Mutations in an antibody Fv modelled against a TRCF domain-containing protein

The target was a TRCF domain-containing protein from Enterobacteriaceae: PALIPEDYLPDVHARLILYKRIANAPDEEGLRELQVEMIDRFGLLPDPAKNLMRLTLLKLQAEKLGILKVDAGPQGGRIEFAADTQVDPLVG

The starting Fv, numbered sequentially along each chain, was: VH: QVQLVESGGNVVQPGRSLRLSCTASGFTVSENYMHWVRQAPDKGLEWVAIIYRNSGRKFYADSVKGRFTISRDNSKDTLYLQMNSLRAEDTAVYYCAKELSEDSLSSSLGVWGQGTTVTVSS VL: DIQMTQSPSTLSASVGDRVTITCRASQSILNELAWYQQKPGKAPKLLIYKASSLESGVPSRFSGSGSGTEFTLTISGLQPDDFATYYCQQDYYRITFGQGTKVEIK

The two are predicted to dock like this:
């Protein structure tokens, strides 16, 4: 799973704000800065939250290569390709 | 091919300042996360500082915060460590190091220089 | 800070032995652990990253395992070239290193 667990951060509004900030991270470095902020404020990331960060990193890397869309959700992610991409559609 | 070379280590008295340099070849300093790590004589490794690749944001170990400044000159592919108010416990070999470029969320250090020695003694 | 504790501090072994070094983290670091080899007078060399991934050019007799708070570095078939000090490093949050394990070859 890829999510921010309730037992890590019980405040629903805080989780929704973080989901938005993660989704809107401008680049890999912005995501890294956000990870540091989360750890500083709430403690080390549990596995589901770490998975969310890793999927978001993959999305940002794919966007640099011209892949149109990487969706990350509680159960995983999927990838949509740019028209001129020669990449295998299955990405681990 | 990829190399880091430190320089500027010296013997200095407590309270003095020293600037270390680290020249990179085979890669661009500003495109990588760069660190300073030190090792006191017959002791283990201690992380000192990091500079972020795009933003240039800087973080320091508590033991050096307020006294040391990491910086870079992108036109020269050179990393610096300005060390002020030096203390005996700052005596160490100082290494510059580059993170692995494959994972922006991990700080594994794939390339190290050979180090430069700083001795702080009266 | 996350404290990293290595055991043993010193280890004596013969060529051909299987050697295991343990590293324990004071808090869970998932798989964000690296292992380094350092020979006297030389810079550290990265062996293993992300707990189990072997760095390019490192002999396959080196392997890493573990997650969470307990990690191991294993040298299968110890060679004379493996005489060195080994450090673990968490690279998850505010880098810290273990105190080192010196491997002495009899």
């Amino acid at each position: 799973p890829a999510l921010i667990p309730e037992d890590y951060l019980p405040d629903v509004h805080a989780r929704l704000i973080l989901y938005k900030r993660i989704a809107n991270a401008p680049d890999e470095e912005g995501l890294r800065e956000l990870q540091v902020e989360m750890i500083d404020r709430f403690g080390l990331l549990p596995d589901p939250a770490k998975n969310l960060m890793r999927l978001t990193l993959l999305k940002l890397q794919a966007e640099k290569l011209g892949i149109l869309k990487v969706d990350a959700g509680p159960q995983g992610g999927r990838i949509e390709f740019a028209a001129d991409t020669q990449v295998d559609p299955l990405v681990g | 091919q990829v190399q880091l070379v430190e320089s500027g280590g010296n013997v200095v008295q407590p309270g003095r300042s020293l600037r270390l340099s680290c020249t990179a070849s085979g890669f661009t300093v500003s495109e990588n996360y760069m660190h300073w790590v030190r090792q006191a004589p017959d002791k283990g490794l201690e992380w000192v500082a990091i500079i972020y690749r795009n933003s240039g944001r800087k973080f320091y170990a508590d033991s050096v915060k307020g006294r040391f400044t990491i910086s870079r000159d992108n036109s020269k592919d050179t990393l610096y460590l300005q060390m002020n108010s030096l203390r005996a416990e700052d005596t160490a070999v100082y290494y510059c190091a580059k993170e692995l470029s494959e994972d922006s969320l991990s700080s594994s250090l794939g390339v190290w220089g050979q180090g430069t020695t700083v001795t702080v003694s009266s | 800070d996350i404290q990293m504790t290595q055991s043993p501090s010193t280890l004596s072994a013969s060529v051909g032995d299987r050697v295991t070094i343990t590293c324990r983290a004071s808090q869970s670091i998932l798989n964000e652990l690296a292992w380094y080899q350092q020979k006297p007078g030389k810079a550290p060399k990265l062996l293993i990253y992300k707990a189990s991934s072997l760095e390019s050019g490192v002999p396959s007799r080196f392997s890493g395992s573990g997650s969470g708070t307990e990690f191991t570095l294993t040298i299968s078939g110890l060679q004379p070239d493996d005489f060195a000090t080994y450090y673990c490093q968490q690279d998850y949050y505010r880098i810290t290193f273990g105190q080192g394990t010196k491997v002495e070859i009899k």

All structures and changes in binding described here were predicted by computation, and none was measured.

The first design combined heavy Asp103→Gly + light Tyr92→Thr. The aspartate had formed a salt bridge with target Arg54, while the tyrosine had packed against target Ile39, Leu44 and Lys50 and hydrogen-bonded to the Leu45 backbone. Predicted affinity was higher, and this design replaced the starting Fv as the reference, the basis for further mutations and comparisons. Neither new residue made much contact, but heavy Tyr33 gained a hydrogen bond to target Glu28, heavy Ser106 gained a backbone hydrogen bond to target Arg32, and light Lys50 no longer lay near the like-charged target Arg54. The benefit may have come from the surrounding loops settling differently.

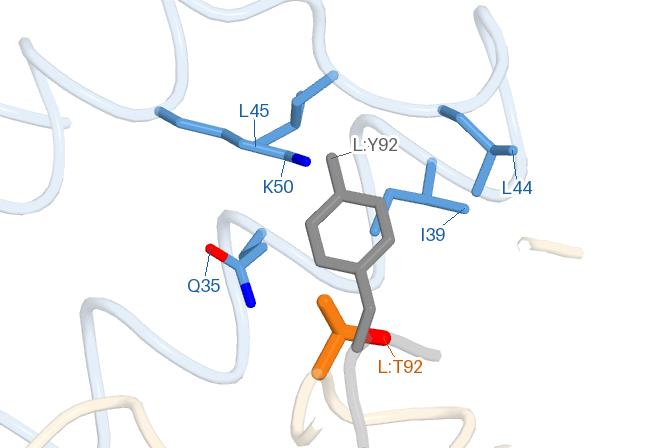
Light Tyr92→Thr near target Ile39, Leu44, Leu45 and Lys50, with the old side chain gray, the new one orange and target residues blue. Dashes in these pictures mark polar contacts in a single prediction; the description keeps to bonds found in a majority of the models.

In heavy Gly103→Asp + heavy Ser104→Gly, both mutations lay in CDR-H3, where the glycine had grazed target Leu57 and Gln61 and the serine had made a backbone hydrogen bond to target Arg32. The pair was computed to be strongly unfavorable. The salt bridge to target Arg54 returned and position 104 kept its bond, but heavy Ser106 lost its own, and light Lys50 again approached that arginine. Restoring an ion pair evidently could not offset the accompanying changes.

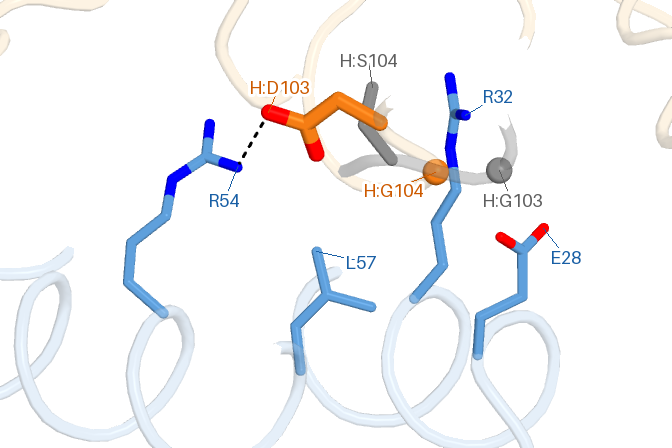
Heavy Gly103→Asp + heavy Ser104→Gly with target Glu28, Arg32, Arg54 and Leu57.

Heavy Tyr33→Phe + heavy Ser104→Ile + light Tyr93→Leu removed hydroxyl groups from both chains. Heavy Tyr33 had hydrogen-bonded to target Glu28 and packed against Glu28, Glu29 and Arg32; heavy Ser104 had bonded to target Arg32; and light Tyr93 had covered target Val36 and Ile39 while hydrogen-bonding to Asp40. Predicted affinity was much lower. The phenylalanine still lay against target Glu29 and Arg32, the isoleucine met Leu57 and Leu58, and the leucine shifted to Arg32 and Gln35. None retained its predecessor's hydrogen bond, a loss that nonpolar contact apparently did not repay.

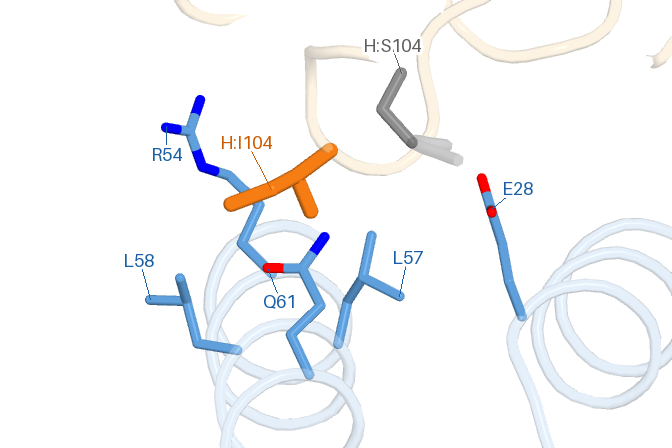
Heavy Ser104→Ile among target Glu28, Arg54, Leu57, Leu58 and Gln61.

The next design, heavy Tyr33→Ala + light Leu30→Tyr, truncated the same CDR-H1 tyrosine and enlarged a leucine that had rested on target Asp47, Lys50 and Arg54. This was expected to reduce affinity greatly. The alanine scarcely reached the target, and heavy Arg53 lost its salt bridge to target Glu28 as neighboring CDR-H2 residues lost contacts with Glu29. Light Tyr30 found a hydrogen bond to target Asn51, but such gains probably counted for less than the loosened heavy-chain grip.

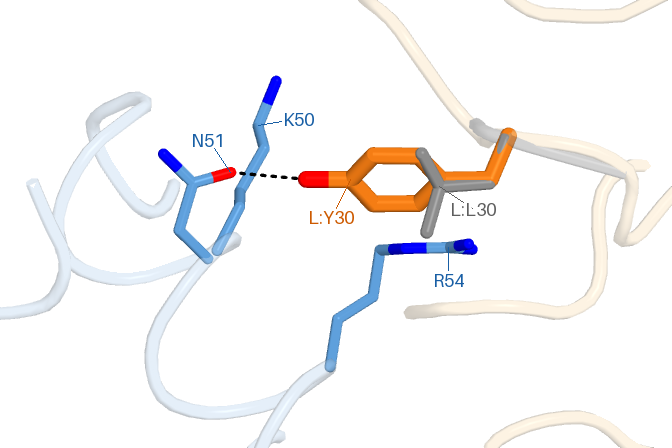
Light Leu30→Tyr near target Lys50, Asn51 and Arg54, with the old binder laid onto the new pose.

Heavy Leu105→Asp + light Leu30→Phe paired another aromatic at the light-chain site with replacement of a CDR-H3 leucine that had packed against target Glu28, Arg32, Met53 and Leu57. The combination was predicted to be deleterious. The aspartate only brushed target Leu57, and the phenylalanine kept Lys50 and Arg54 but not Asp47. A carboxylate is costly to desolvate and probably suited the methionine and leucine surface poorly.

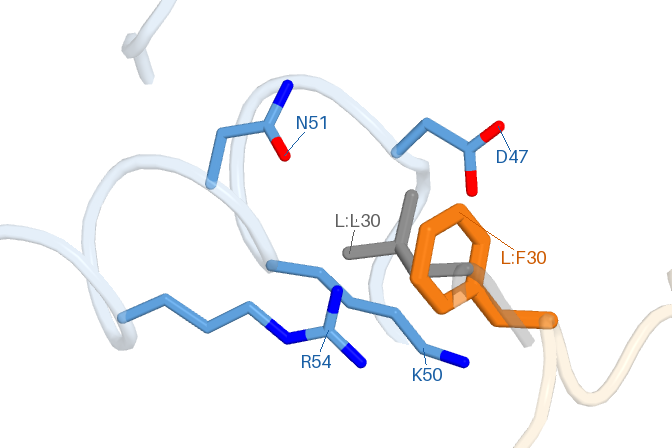
Light Leu30→Phe beside target Asp47, Lys50, Asn51 and Arg54.

Heavy Tyr33→Arg + heavy Asn54→Phe altered neighbors on target Glu29, which the tyrosine had packed against and the asparagine had hydrogen-bonded to. Predicted affinity fell sharply. The Fv adopted a different pose, with both new residues at target Asp40 and the arginine also close to the like-charged Arg41. Although a cation might seem suited to the target's Glu28 and Glu29, it did not preserve the original fit here.

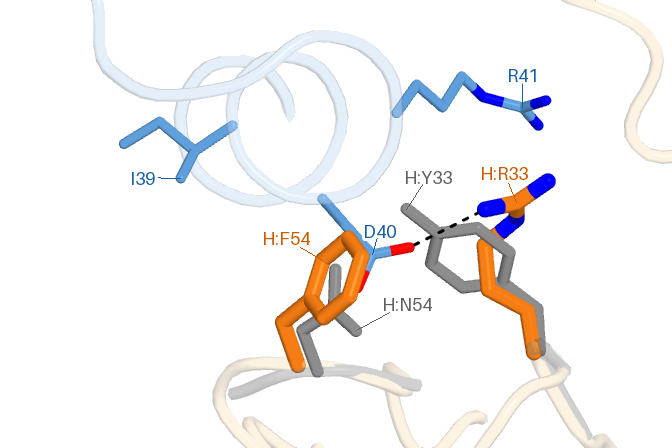
Heavy Tyr33→Arg + heavy Asn54→Phe near target Ile39, Asp40 and Arg41, with the old binder laid onto the new pose.

With heavy Tyr33→Leu + light Ser28→Asp, the tyrosine on target Glu28, Glu29 and Arg32 was exchanged along with a serine that had hydrogen-bonded to target Asp47 and, through the backbone, to Lys50. The computed effect was highly unfavorable. No reliable pose emerged, so new contacts could not be assigned. Loss of the phenol and repulsion from target Asp47 were both plausible causes.

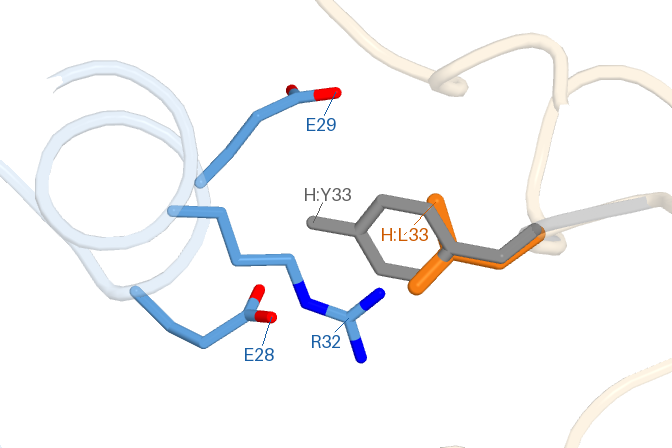
Heavy Tyr33→Leu near target Glu28, Glu29 and Arg32, with the variant laid onto the reference pose.

Heavy Leu105→Gly + light Tyr93→Leu revisited the leucine on target Met53 and Leu57 and the tyrosine on target Val36, Ile39 and Asp40. Predicted affinity was lower. The glycine made no lasting contact, and light Leu93 touched target Arg32, Gln35 and Val36 without reaching Ile39 or Asp40. Like aspartate before it, glycine at heavy 105 left the nonpolar patch largely uncovered, which probably contributed.

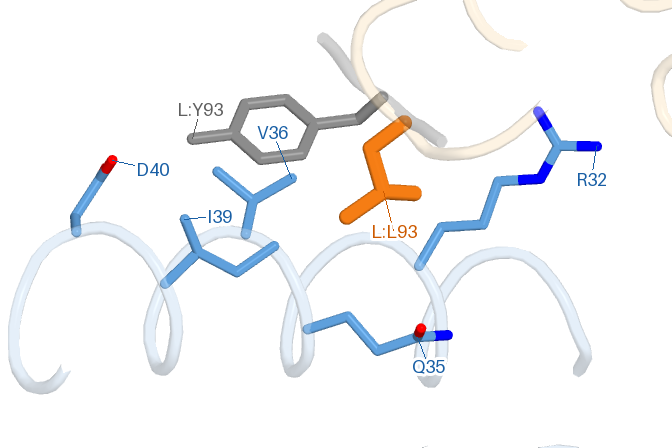
Light Tyr93→Leu with target Arg32, Gln35, Val36, Ile39 and Asp40.

In heavy Phe59→Leu + heavy Leu100→Lys + heavy Glu102→Pro, only the phenylalanine had been in steady contact, packing on target Val36. These mutations were expected to enhance affinity, and the design became the reference. The leucine still packed on target Val36, and the other positions remained out of contact, so the contacts did not explain the gain. Proline may have stiffened CDR-H3, or the added net positive charge may have suited the target's acidic helix.

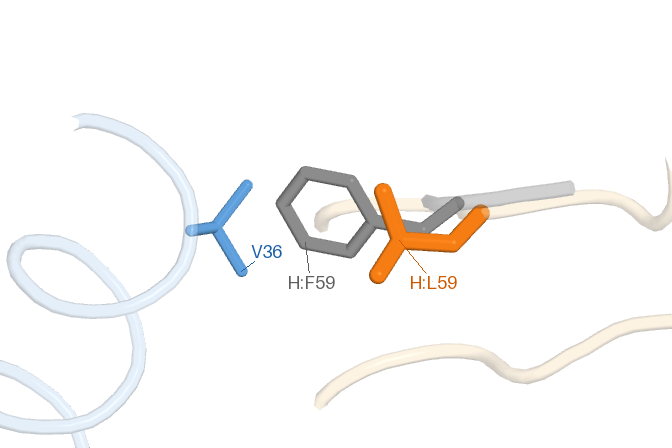
Heavy Phe59→Leu beside target Val36.

Heavy Tyr52→Ile + heavy Ser104→Thr + light Ser28→Gln followed. The tyrosine had lain across target Glu29, Arg32 and Glu33, the heavy serine had bonded to Arg32, and the light serine to Asp47 and Lys50. The set was predicted to be strongly deleterious. The isoleucine sat on target Glu33 and Val36, the threonine lost the bond to Arg32, and the glutamine lost that to Asp47. Heavy Arg53 and Ser55 also gave up backbone hydrogen bonds to target Glu29, suggesting that the ring had helped to position CDR-H2.

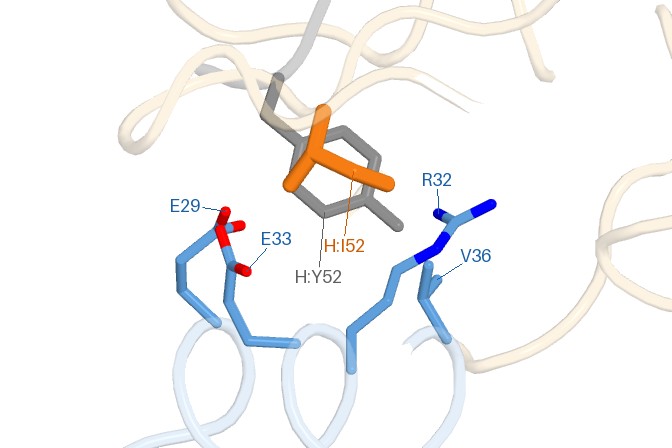
Heavy Tyr52→Ile with target Glu29, Arg32, Glu33 and Val36.

Heavy Ser55→Asp + heavy Ser107→Asp placed carboxylates where one serine had hydrogen-bonded to target Glu29 and Glu33 and the other had grazed Arg32. A large drop in affinity was predicted. Heavy Asp55 made only glancing contact with target Glu29, heavy Asp107 formed no salt bridge to Arg32, and heavy Tyr33 and Tyr52 both lost hold of Glu29. Replacing a hydrogen-bond donor with a negative charge beside glutamates probably repelled this part of the helix.

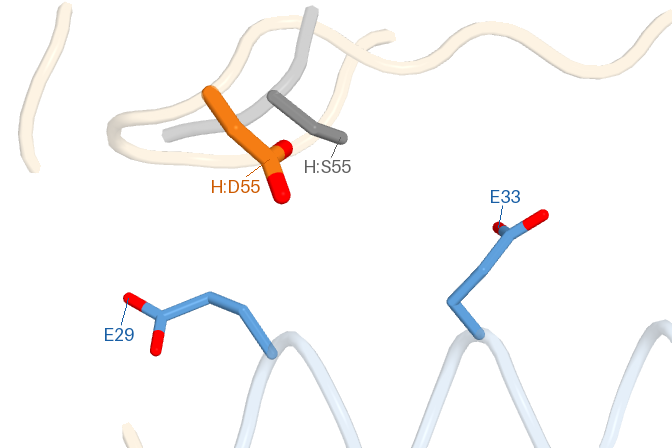
Heavy Ser55→Asp near target Glu29 and Glu33.

Heavy Gly103→Tyr + heavy Ser106→Gln + light Ser28→Tyr enlarged small residues. The glycine had skimmed target Glu28, Leu57 and Gln61, heavy Ser106 had made a backbone hydrogen bond to target Arg32, and light Ser28 had bonded to target Asp47 and Lys50. Predicted affinity was far lower. Heavy Tyr103 gained a backbone hydrogen bond to target Gln61, but the bonds of both serines disappeared, and heavy Tyr33 lost its packing on target Glu28 and Glu29. The added bulk may have prevented close approach.

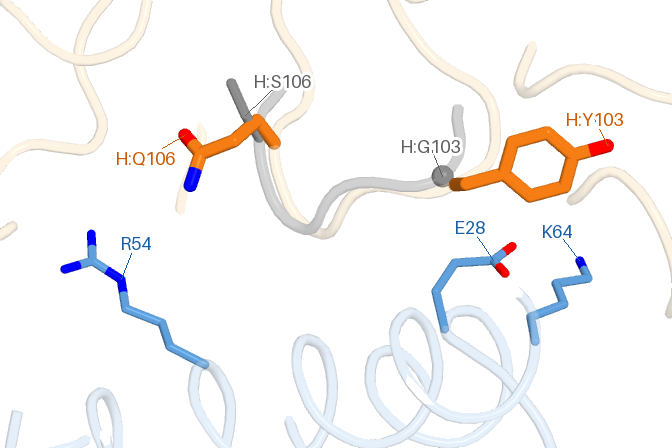
Heavy Gly103→Tyr + heavy Ser106→Gln with target Glu28, Arg54 and Lys64.

Heavy Tyr33→Lys + heavy Tyr52→Asn + light Asn31→Asp removed both rings from target Glu29 and Arg32 and changed an asparagine that had hydrogen-bonded to target Arg54. This was computed to be very unfavorable, and the complex could not be modelled with confidence. The new charges looked complementary to the target, but probably could not replace the broad surfaces of the tyrosines.

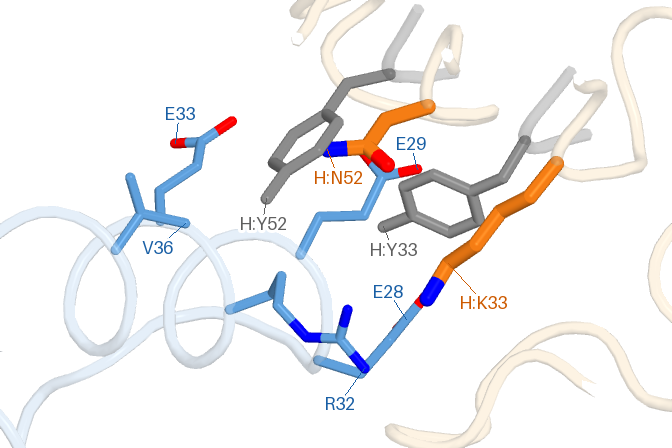
Heavy Tyr33→Lys + heavy Tyr52→Asn near target Glu28, Glu29, Arg32, Glu33 and Val36.

In heavy Tyr33→Gln + heavy Ser106→Trp, the outgoing tyrosine had hydrogen-bonded to target Glu28 and Glu29, and both old residues had touched Arg32. The pair was expected to reduce affinity substantially. Again the pose was uncertain. Glutamine can donate hydrogen bonds but lacks an aromatic face, and tryptophan may have crowded CDR-H3.

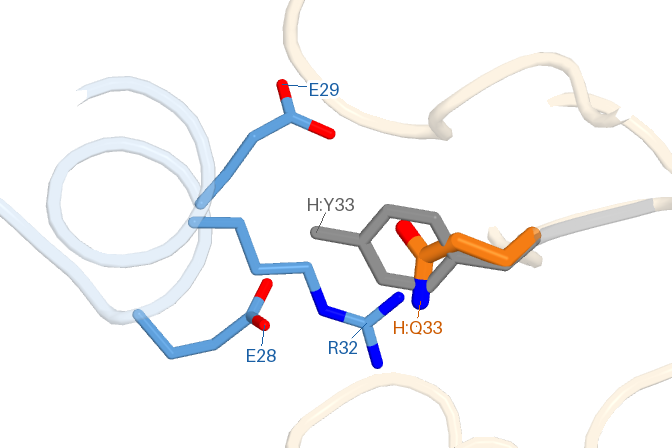
Heavy Tyr33→Gln near target Glu28, Glu29 and Arg32, with the variant laid onto the reference pose.

Heavy Tyr52→Val + light Tyr93→Thr shortened the side chains lying over target Glu29, Arg32 and Glu33 and over target Val36, Ile39 and Asp40, respectively. The change was predicted to be deleterious. The valine met target Glu33 and Val36, as isoleucine had, while heavy Tyr33 and Arg53 lost Glu28. The threonine retained only target Val36; like leucine at this position, it appeared too short to bond with Asp40.

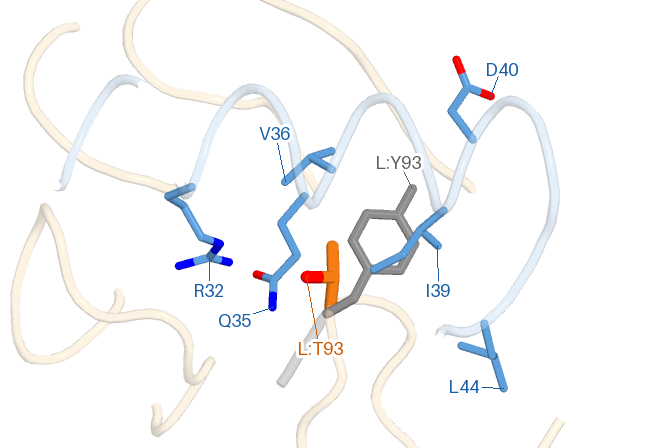
Light Tyr93→Thr with target Gln35, Val36, Ile39 and Asp40.

Heavy Asn54→Arg + heavy Glu99→Lys + light Ser28→Lys introduced cations in place of residues that had engaged target Glu29, Arg32, and Asp47 and Lys50, respectively. Predicted affinity was markedly lower, and no dependable pose was found. The glutamate had been salt-bridged to target Arg32, so its reversal presumably turned attraction into repulsion, although its share of the loss could not be separated.

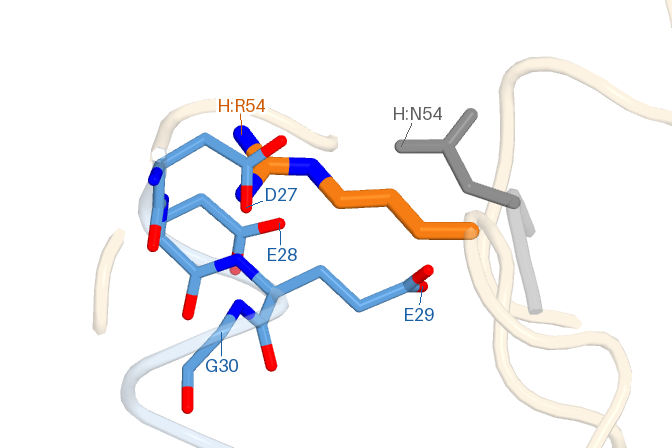
Heavy Asn54→Arg near target Asp27, Glu28 and Glu29, with the variant laid onto the reference pose.

Heavy Glu31→Ser + light Gln27→Ile changed a glutamate without persistent target contact and a glutamine that had packed on target Leu44. The pair was computed to be favorable and was carried forward as the reference. The serine also stayed out of contact, and the isoleucine kept the packing. A nonpolar partner may have suited target Leu44 better, and removing an acid may have eased long-range repulsion from the target's glutamates.

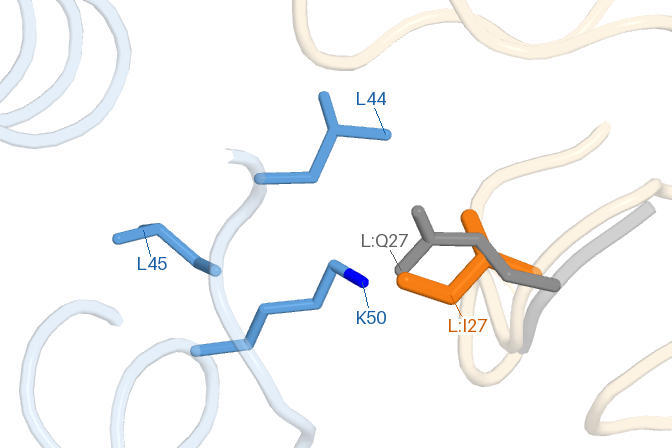
Light Gln27→Ile near target Leu44, Leu45 and Lys50.

Heavy Tyr52→Ile + heavy Ser106→Tyr exchanged the ring over target Glu29, Arg32 and Glu33 and the serine with a backbone hydrogen bond to Arg32. Predicted affinity was much lower. The isoleucine touched only target Val36, and the new tyrosine bonded to Arg54 in place of Arg32. Heavy Tyr33 and Ser55 lost hydrogen bonds to target Glu28 and Glu29, again suggesting that an aliphatic residue at heavy 52 let the interface slip.

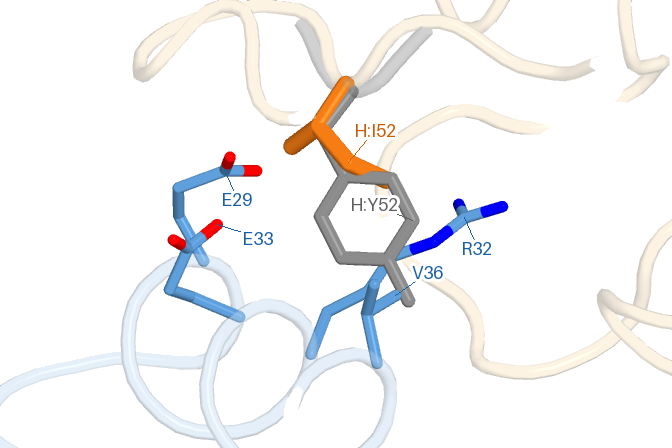
Heavy Tyr52→Ile near target Glu29, Arg32, Glu33 and Val36, with the old binder laid onto the new pose.

The best design overall carried heavy Glu31→Ser + Phe59→Leu + Leu100→Lys + Glu102→Pro + Asp103→Gly and light Gln27→Ile + Tyr92→Thr. Its interface was modelled confidently, and its predicted affinity was far higher than that of the starting Fv.

Its sequence was: VH: QVQLVESGGNVVQPGRSLRLSCTASGFTVSSNYMHWVRQAPDKGLEWVAIIYRNSGRKLYADSVKGRFTISRDNSKDTLYLQMNSLRAEDTAVYYCAKEKSPGSLSSSLGVWGQGTTVTVSS VL: DIQMTQSPSTLSASVGDRVTITCRASISILNELAWYQQKPGKAPKLLIYKASSLESGVPSRFSGSGSGTEFTLTISGLQPDDFATYYCQQDTYRITFGQGTKVEIK

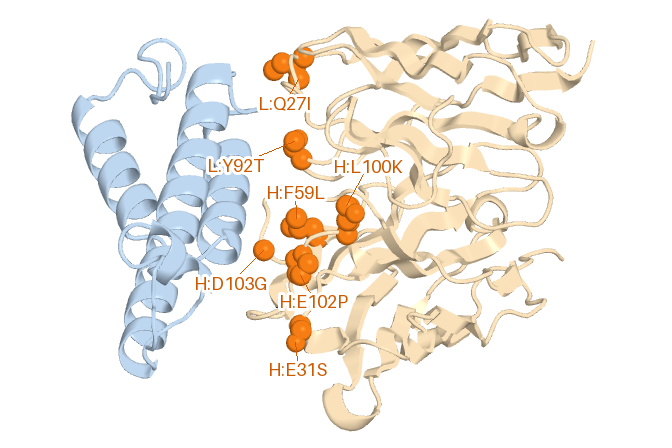
The whole final complex, with the target pale blue, the binder pale orange and side chains that differ from the start as orange spheres.

Since mutations were always made together, the preferences of single positions remained inferences. The predictions favored a close fit to the target helix bearing Glu28, Glu29, Arg32 and Glu33, with tyrosines at heavy 33 and 52, hydrogen bonds from heavy Asn54 and Ser55, and salt bridges from heavy Arg53 to target Glu28 and heavy Glu99 to target Arg32. In CDR-H3 they favored small residues at heavy 103, 104 and 106, with the serines making backbone hydrogen bonds to target Arg32.

Nonpolar partners were favored elsewhere: heavy Leu105 on target Met53 and Leu57, heavy Leu59 on target Val36, and light Ile27 on target Leu44. Light Tyr93 covered target Val36 and Ile39 while reaching Asp40, and light Ser28 and Leu30 fitted the region around target Asp47 and Lys50. The predictions disfavored designs that replaced heavy Tyr33, heavy Tyr52 or light Tyr93, stripped the leucine from heavy 105, added bulk to the small CDR-H3 residues, or placed like charges face to face. The computed gains came with changes around this core that left its main contacts in place.